The nanobody covers a patch of an endonuclease domain-containing protein from Pseudomonadota where a strand lies beside helices, presenting hydrophobic side chains bordered by charged ones. All structures and changes in binding here come from computation, not measurement.

Target sequence: MRRNMTDAEALMWQLLRNRRLASAKFRRQHPVGRYILDFYCDDKRLAVELDGGQHGEALVYDQTRDAWLENRGIRVLRFWNNEVLSETEAVLEVIYSALV

Starting nanobody: EVQLVESGGGLVQPGGSLRLSCAASGRISDFLSMAWYRQAPGKGRELVAGILIGGRTKYADSVKGRFTISRDNAKNTLYLQMNSLRPEDTAVYYCAANSGTGYSGVKPNEGDMDYWGQGTLVTVSS

The predicted pose of the binder on its target:
């Protein structure tokens, strides 16, 4: 299935692919139940989700989805796209710390 | 359920020092961030200092060079070392934590803090 990635998604994938961060294997667009996770490391049960909104906008995320994932032991880290692009090193530090 | 309990507040003269402690009932190494906020009478609550899960720290401009945030994961305790205290530092100081629900962020945003302590009063007066 071909879908254009945002610049933030493309950058995140370049940083995560091929076990580049903490030797963790991430997969893109990974299905879990009825949901699709942006980036998922099964060994650590860690999902990384990128949201297109900006700071100050009202953002509605699916609390049912997050609760479902949490009940299955999947930790979700969420970042704004602009944080990934402008604060890349800090984002990686947060992800790295959750992996180890 | 995480509980946060601050201690170490009190009355101190200008130029003095205090060390605040925030004891957590949960494992603080799992939190995405922790932070100290303060609220002076008649003012809004403001960030003083924050620490992210990876160790990166952030400080309000008004306290840079005077205050140091740190944590001891083995004791599940967050600290704020306050030096060169000024009357303007008088406030109730609150410990806050982001346990990892909602947005992780790369800075300690007040709206992302899901646990708060009761506060400890710091009074700086001659």
């Amino acid at each position: 299935m071909r879908r254009n990635m945002t610049d933030a998604e493309a950058l995140m994938w370049q940083l995560l692919r091929n076990r580049r961060l903490a030797s963790a294997k991430f997969r893109r667009q990974h299905p879990v139940g009825r949901y699709i996770l942006d980036f998922y490391c099964d060994d650590k049960r860690l999902a990384v989700e990128l949201d297109g909104g900006q700071h100050g906008e009202a953002l509605v995320y699916d609390q049912t989805r997050d609760a479902w994932l949490e009940n299955r032991g999947i930790r979700v880290l969420r970042f704004w796209n602009n944080e990934v692009l402008s604060e890349t090193e800090a984002v990686l530090e947060v992800i790295y710390s959750a992996l180890v | 359920e995480v509980q946060l309990v601050e201690s170490g507040g009190g009355l101190v003269q200008p130029g003095g020092s205090l060390r605040l402690s925030c004891a957590a009932s949960g494992r603080i190494s799992d939190f995405l961030s922790m932070a100290w906020y303060r609220q002076a009478p008649g003012k809004g609550r403001e960030l003083v200092a924050g620490i992210l899960i990876g160790g990166r720290t952030k400080y309000a401009d008004s306290v840079k060079g005077r205050f140091t945030i740190s944590r001891d994961n083995a004791k599940n305790t967050l600290y704020l070392q306050m030096n060169s205290l000024r009357p303007e530092d008088t406030a109730v100081y609150y410990c806050a934590a982001n346990s990892g629900t909602g947005y992780s962020g790369v800075k300690p945003n007040e709206g992302d803090m899901d646990y708060w302590g009761q506060g400890t009063l710091v009074t700086v007066s001659s």

Numbering is sequential along each chain, and residues are the nanobody's unless marked as the target's. Initially, CDR1 lies against target R75 and L77, CDR2 meets the helix carrying target E93, and CDR3 runs along target R78 to W80.

## R56V/G105Y

What happens with valine in CDR2 and tyrosine in CDR3? R56V/G105Y is predicted to bind more weakly than its parent, the best design so far. R56 forms a salt bridge with target E93, while G105 grazes target R78, F79, E83 and V94. The candidate cannot be placed reliably, so lost charge pairing and crowding are only possible causes.

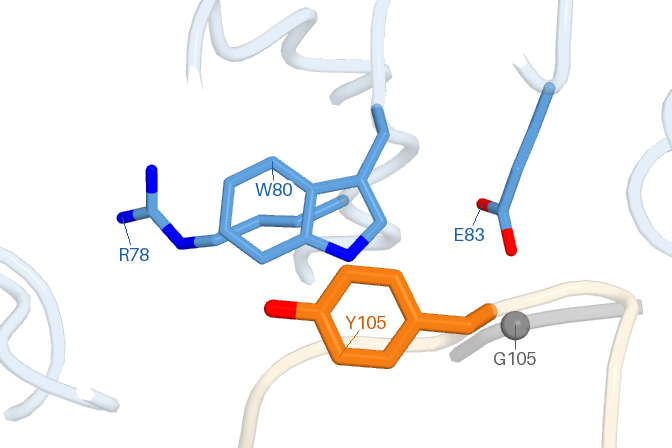
G105Y beside target R78, W80 and E83, with the old side chain gray, the new orange and target residues blue. Here and below, any dashes link polar atoms that lie close in one sampled model; the description keeps to bonds found in a majority of the models.

## R56Q

Can glutamine stand in for arginine? R56Q is expected to reduce affinity. The parent's arginine rests on target A90 and pairs with target E93. Glutamine's contacts are uncertain, but a neutral amide cannot keep the salt bridge.

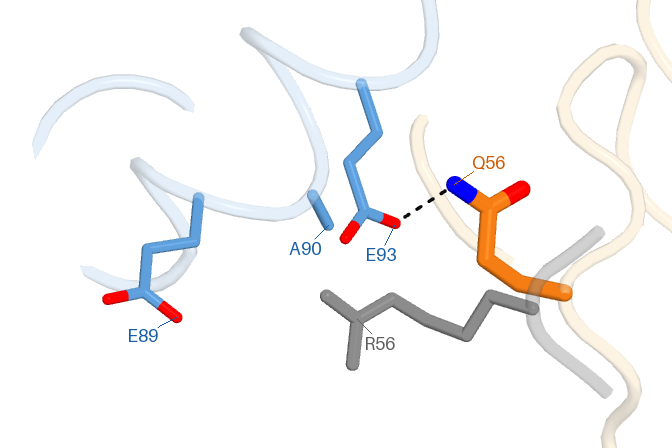
R56Q with target E89, A90 and E93.

## G102S/S104K

How do serine and lysine fare in CDR3? With G102S/S104K, the modelled interaction gets weaker. G102 skims target Y61 and R78, while S104 hydrogen-bonds to the backbone of target R78 and lies against F79. No dependable structure emerges, though a long, positive lysine may fit poorly so near that strand.

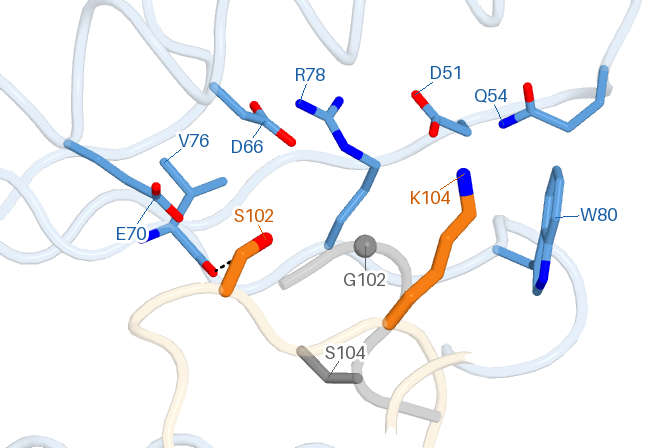
G102S/S104K amid target D51, V76, R78 and W80.

## I53E/G102K

What about adding a charge to each of two loops? I53E/G102K is predicted to diminish binding. I53 sits against target V94 and S97, and G102 lies near target R78. The new arrangement is unresolved; glutamate may spoil a hydrophobic contact, or lysine may repel the arginine.

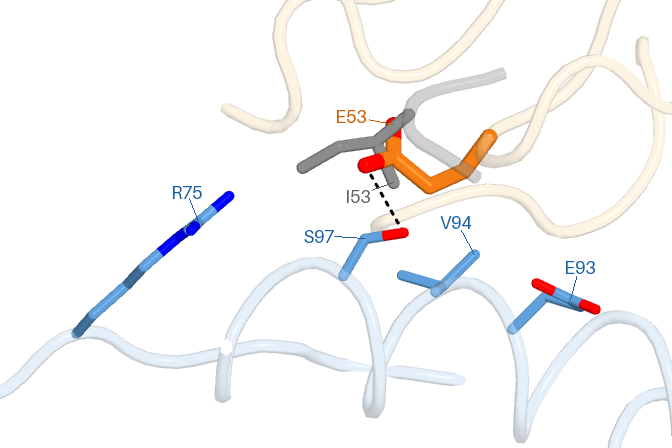
I53E near target E93, V94 and S97.

## G105F

Is there room for a ring at position 105? G105F is expected to be a weaker binder, with no trustworthy placement. Glycine only brushes the target around F79 and E83. Since the tyrosine candidate also fares worse, the space may be too tight for an aromatic side chain.

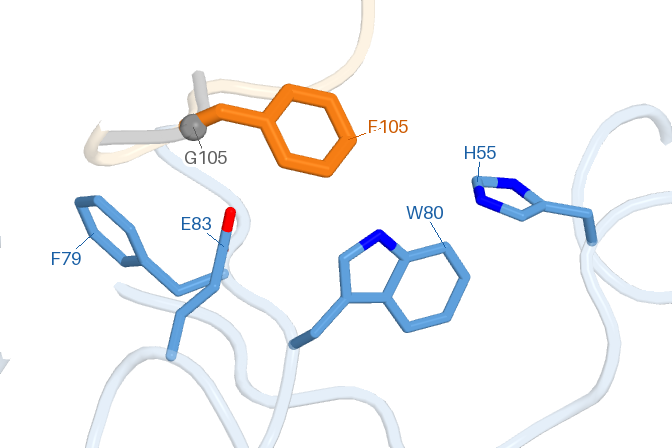
G105F with target H55, F79, W80 and E83.

## S99R/Y103F

What follows from adding an arginine and removing tyrosine's hydroxyl? S99R/Y103F is predicted to bind more weakly. S99 hardly reaches target R75, but Y103 hydrogen-bonds to target D51 and nestles among target L59, Y61, R78 and W80. Phenylalanine cannot make that bond, a plausible cost, although the geometry is uncertain and S99R may contribute.

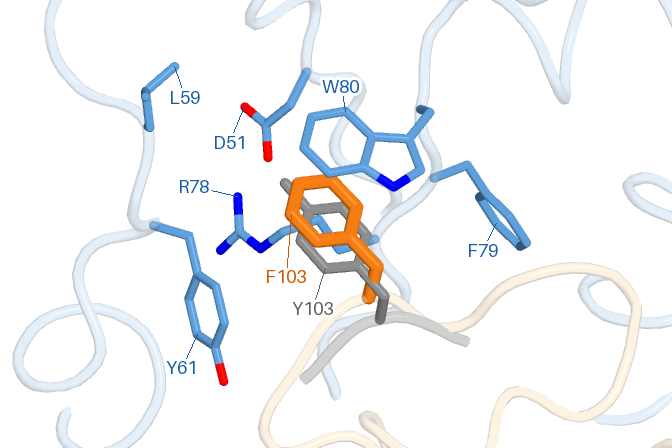
Y103F among target D51, Y61, R78 and W80.

## R56S/T101R

What if CDR2 loses an arginine and CDR3 gains one? R56S/T101R is predicted to bind more tightly and becomes the parent. The salt bridge to target E93 gives way to hydrogen bonds from the backbone and side chain of S56. L52 now meets target A90 and E93, and L32 reaches target V94, suggesting that the shorter residue lets the nanobody settle closer. R101 grazes target D66, where threonine had no lasting contact, but neither mutation is tested alone.

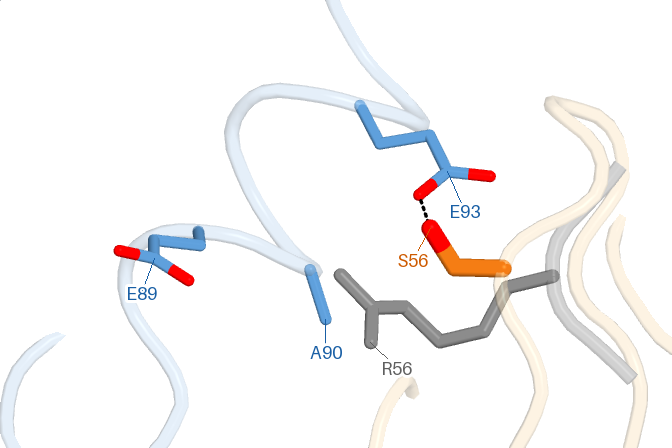
R56S beside target E89, A90 and E93.

## V106I

Does one extra carbon matter at position 106? V106I weakens the modelled interaction. Valine fits among target F79, E83, E87, A90 and V91. Isoleucine's placement is unclear, but its similar chemistry suggests that this pocket is already full.

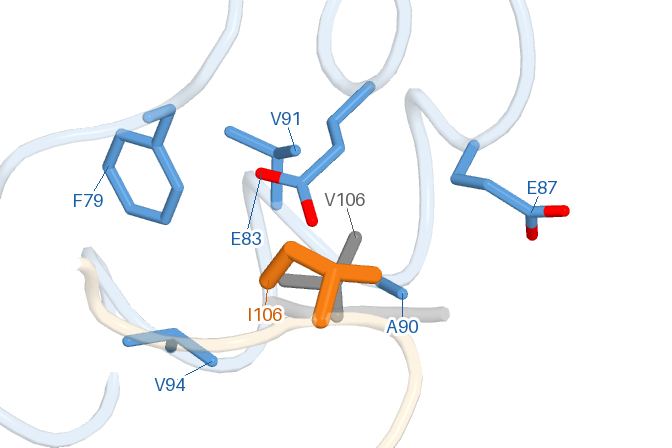
V106I surrounded by target F79, E83, E87, A90 and V91.

## G55D/S56E

How does CDR2 take to two acids? G55D/S56E is expected to reduce affinity. In the parent, both positions hydrogen-bond to target E93. The candidate has no reliable bound structure, but repulsion from that glutamate is a likely explanation.

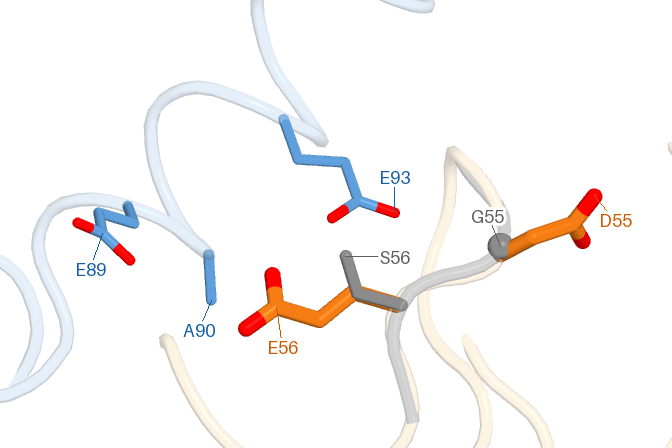
G55D/S56E laid onto the parent's pose, near target E89, A90 and E93.

## L52E/G55V

What do glutamate and valine do in the same loop? L52E/G55V is predicted to bind far more weakly, and its contacts cannot be established. L52 lies against target A90 and E93, and the G55 backbone bonds to that same glutamate. An acid could repel it, while branched valine could distort the turn.

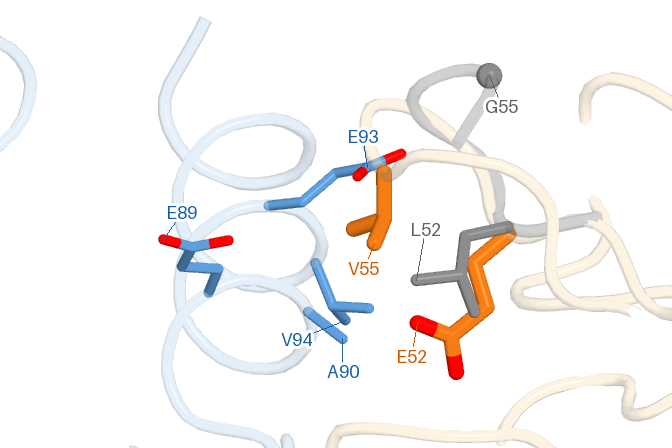
L52E/G55V overlaid on the parent's pose, with target A90, E93 and V94.

## S104A

Does position 104 need its hydroxyl? S104A is predicted to boost binding and is carried forward. Like serine, alanine makes a backbone-to-backbone hydrogen bond with target R78 and rests on target F79. Elsewhere, K107 gains packing against target E83. Serine's hydroxyl no longer has a steady bond to the target in this parent, so removing it may make burial less costly.

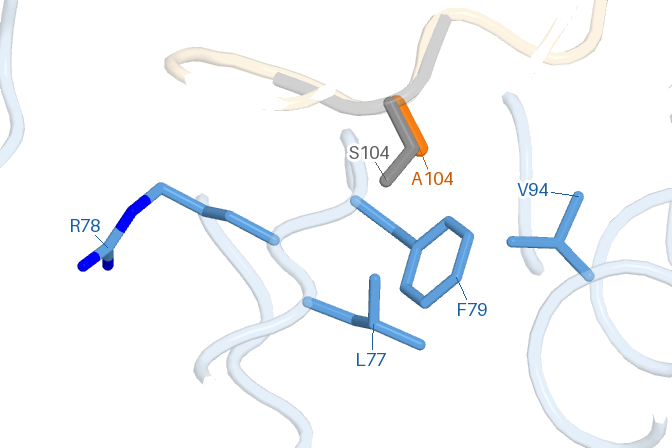
S104A alongside target L77, R78, F79 and V94.

## G54E

Can glutamate replace the glycine at 54? With G54E, the modelled interaction gets much weaker. The glycine backbone hydrogen-bonds to target E93. No convincing pose is found for the candidate; charge repulsion or a strained turn could each be responsible.

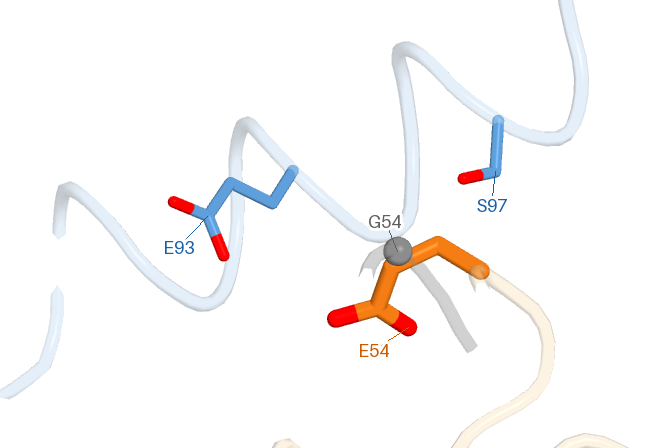
G54E near target E93 and S97.

## L52H/G55R

What about histidine and arginine in CDR2? L52H/G55R leaves predicted binding about the same, so the parent stays. The nanobody shifts: position 52 trades target A90 and E93 for V94, and position 55 loses its bond to target E93, merely brushing S97. L32 leaves target L77 and V94, and I53 also leaves the latter. In apparent compensation, the I53 backbone bonds to target S97, R101 forms a salt bridge with target E70, and Y103 meets target L59.

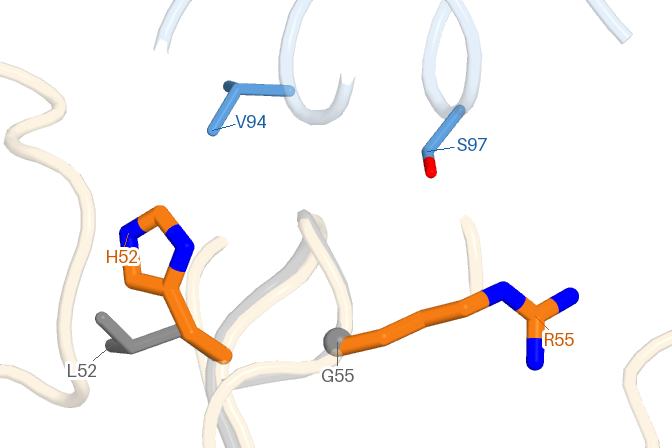
L52H/G55R with target V94 and S97, the parent laid onto the new pose.

## G111A

What does a methyl group do at position 111? G111A is predicted to diminish binding. Neither residue holds a steady target contact, yet L32 loses target V94, and L52 loses target A90 and E93. The effect seems indirect, perhaps through the shape of CDR3.

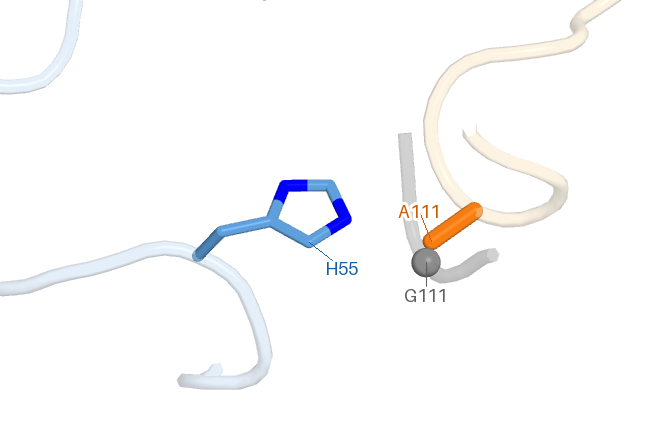
G111A and target H55.

## S56G/N109H

How does glycine at 56 combine with histidine at 109? S56G/N109H is expected to be a much weaker binder. S56 bonds to target E93, and N109 leans on target H55. Glycine removes the bonding hydroxyl and histidine may fit badly, but the pose is uncertain and their effects cannot be separated.

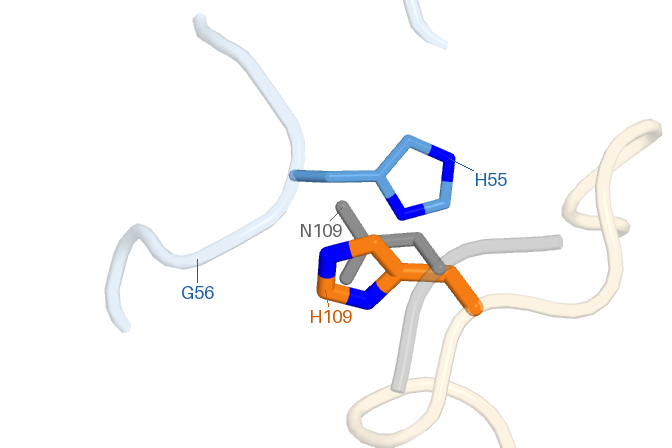
N109H beside target H55 and G56.

## K107N/P108F

What comes of replacing a neighbouring lysine and proline in CDR3? K107N/P108F is expected to enhance affinity greatly, and both mutations are kept. N107 retains lysine's backbone bond to target E83 and its packing against target E83 and E87, and adds a side-chain hydrogen bond to the former. D112 gains a bond to target W80. Position 108 makes no steady target contact before or after, though replacing proline may let the loop adjust, so either mutation could matter.

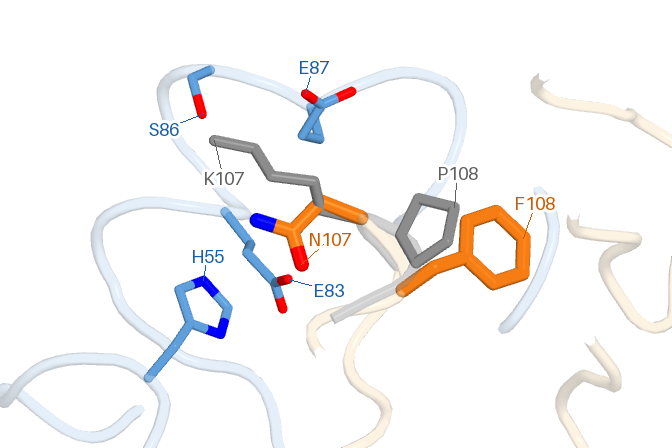
K107N/P108F with target H55, E83, S86 and E87.

## What does this target want from a binder?

The best design, R56S/T101R/S104A/K107N/P108F, is predicted to bind far more tightly than the start, with a confidently modelled interface.

Its sequence: EVQLVESGGGLVQPGGSLRLSCAASGRISDFLSMAWYRQAPGKGRELVAGILIGGSTKYADSVKGRFTISRDNAKNTLYLQMNSLRPEDTAVYYCAANSGRGYAGVNFNEGDMDYWGQGTLVTVSS

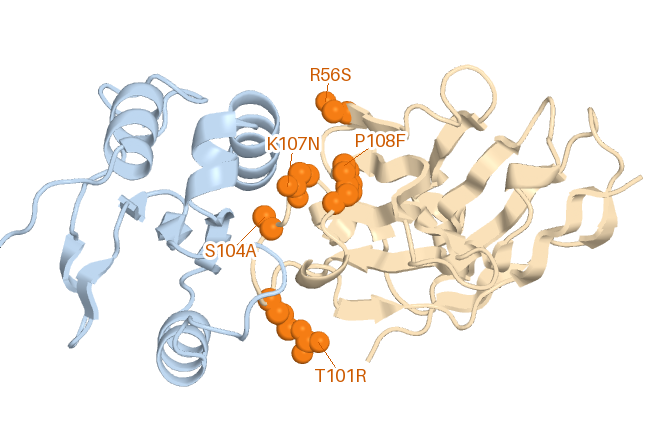
The whole final complex, target pale blue and nanobody pale orange, with side chains that differ from the start as orange spheres.

The predictions favor a closely fitted CDR3: tyrosine at 103 to bond with target D51, alanine at 104 against the target strand, glycine at 105, and valine at 106 in the pocket beside target F79. Around these, N107 bonds to target E83, and D112 to target H55 and W80, despite lying near the like-charged target E83.

They also favor hydrophobic L32, L52 and I53 over target L77, A90 and V94, and a compact G54, G55 and S56 turn offering hydrogen bonds to target E93.

They disfavor extra bulk at 105 and 106, and alanine at 111. Every candidate that adds an acid to CDR2 is also predicted to bind more weakly, although only G54E tests such a mutation alone.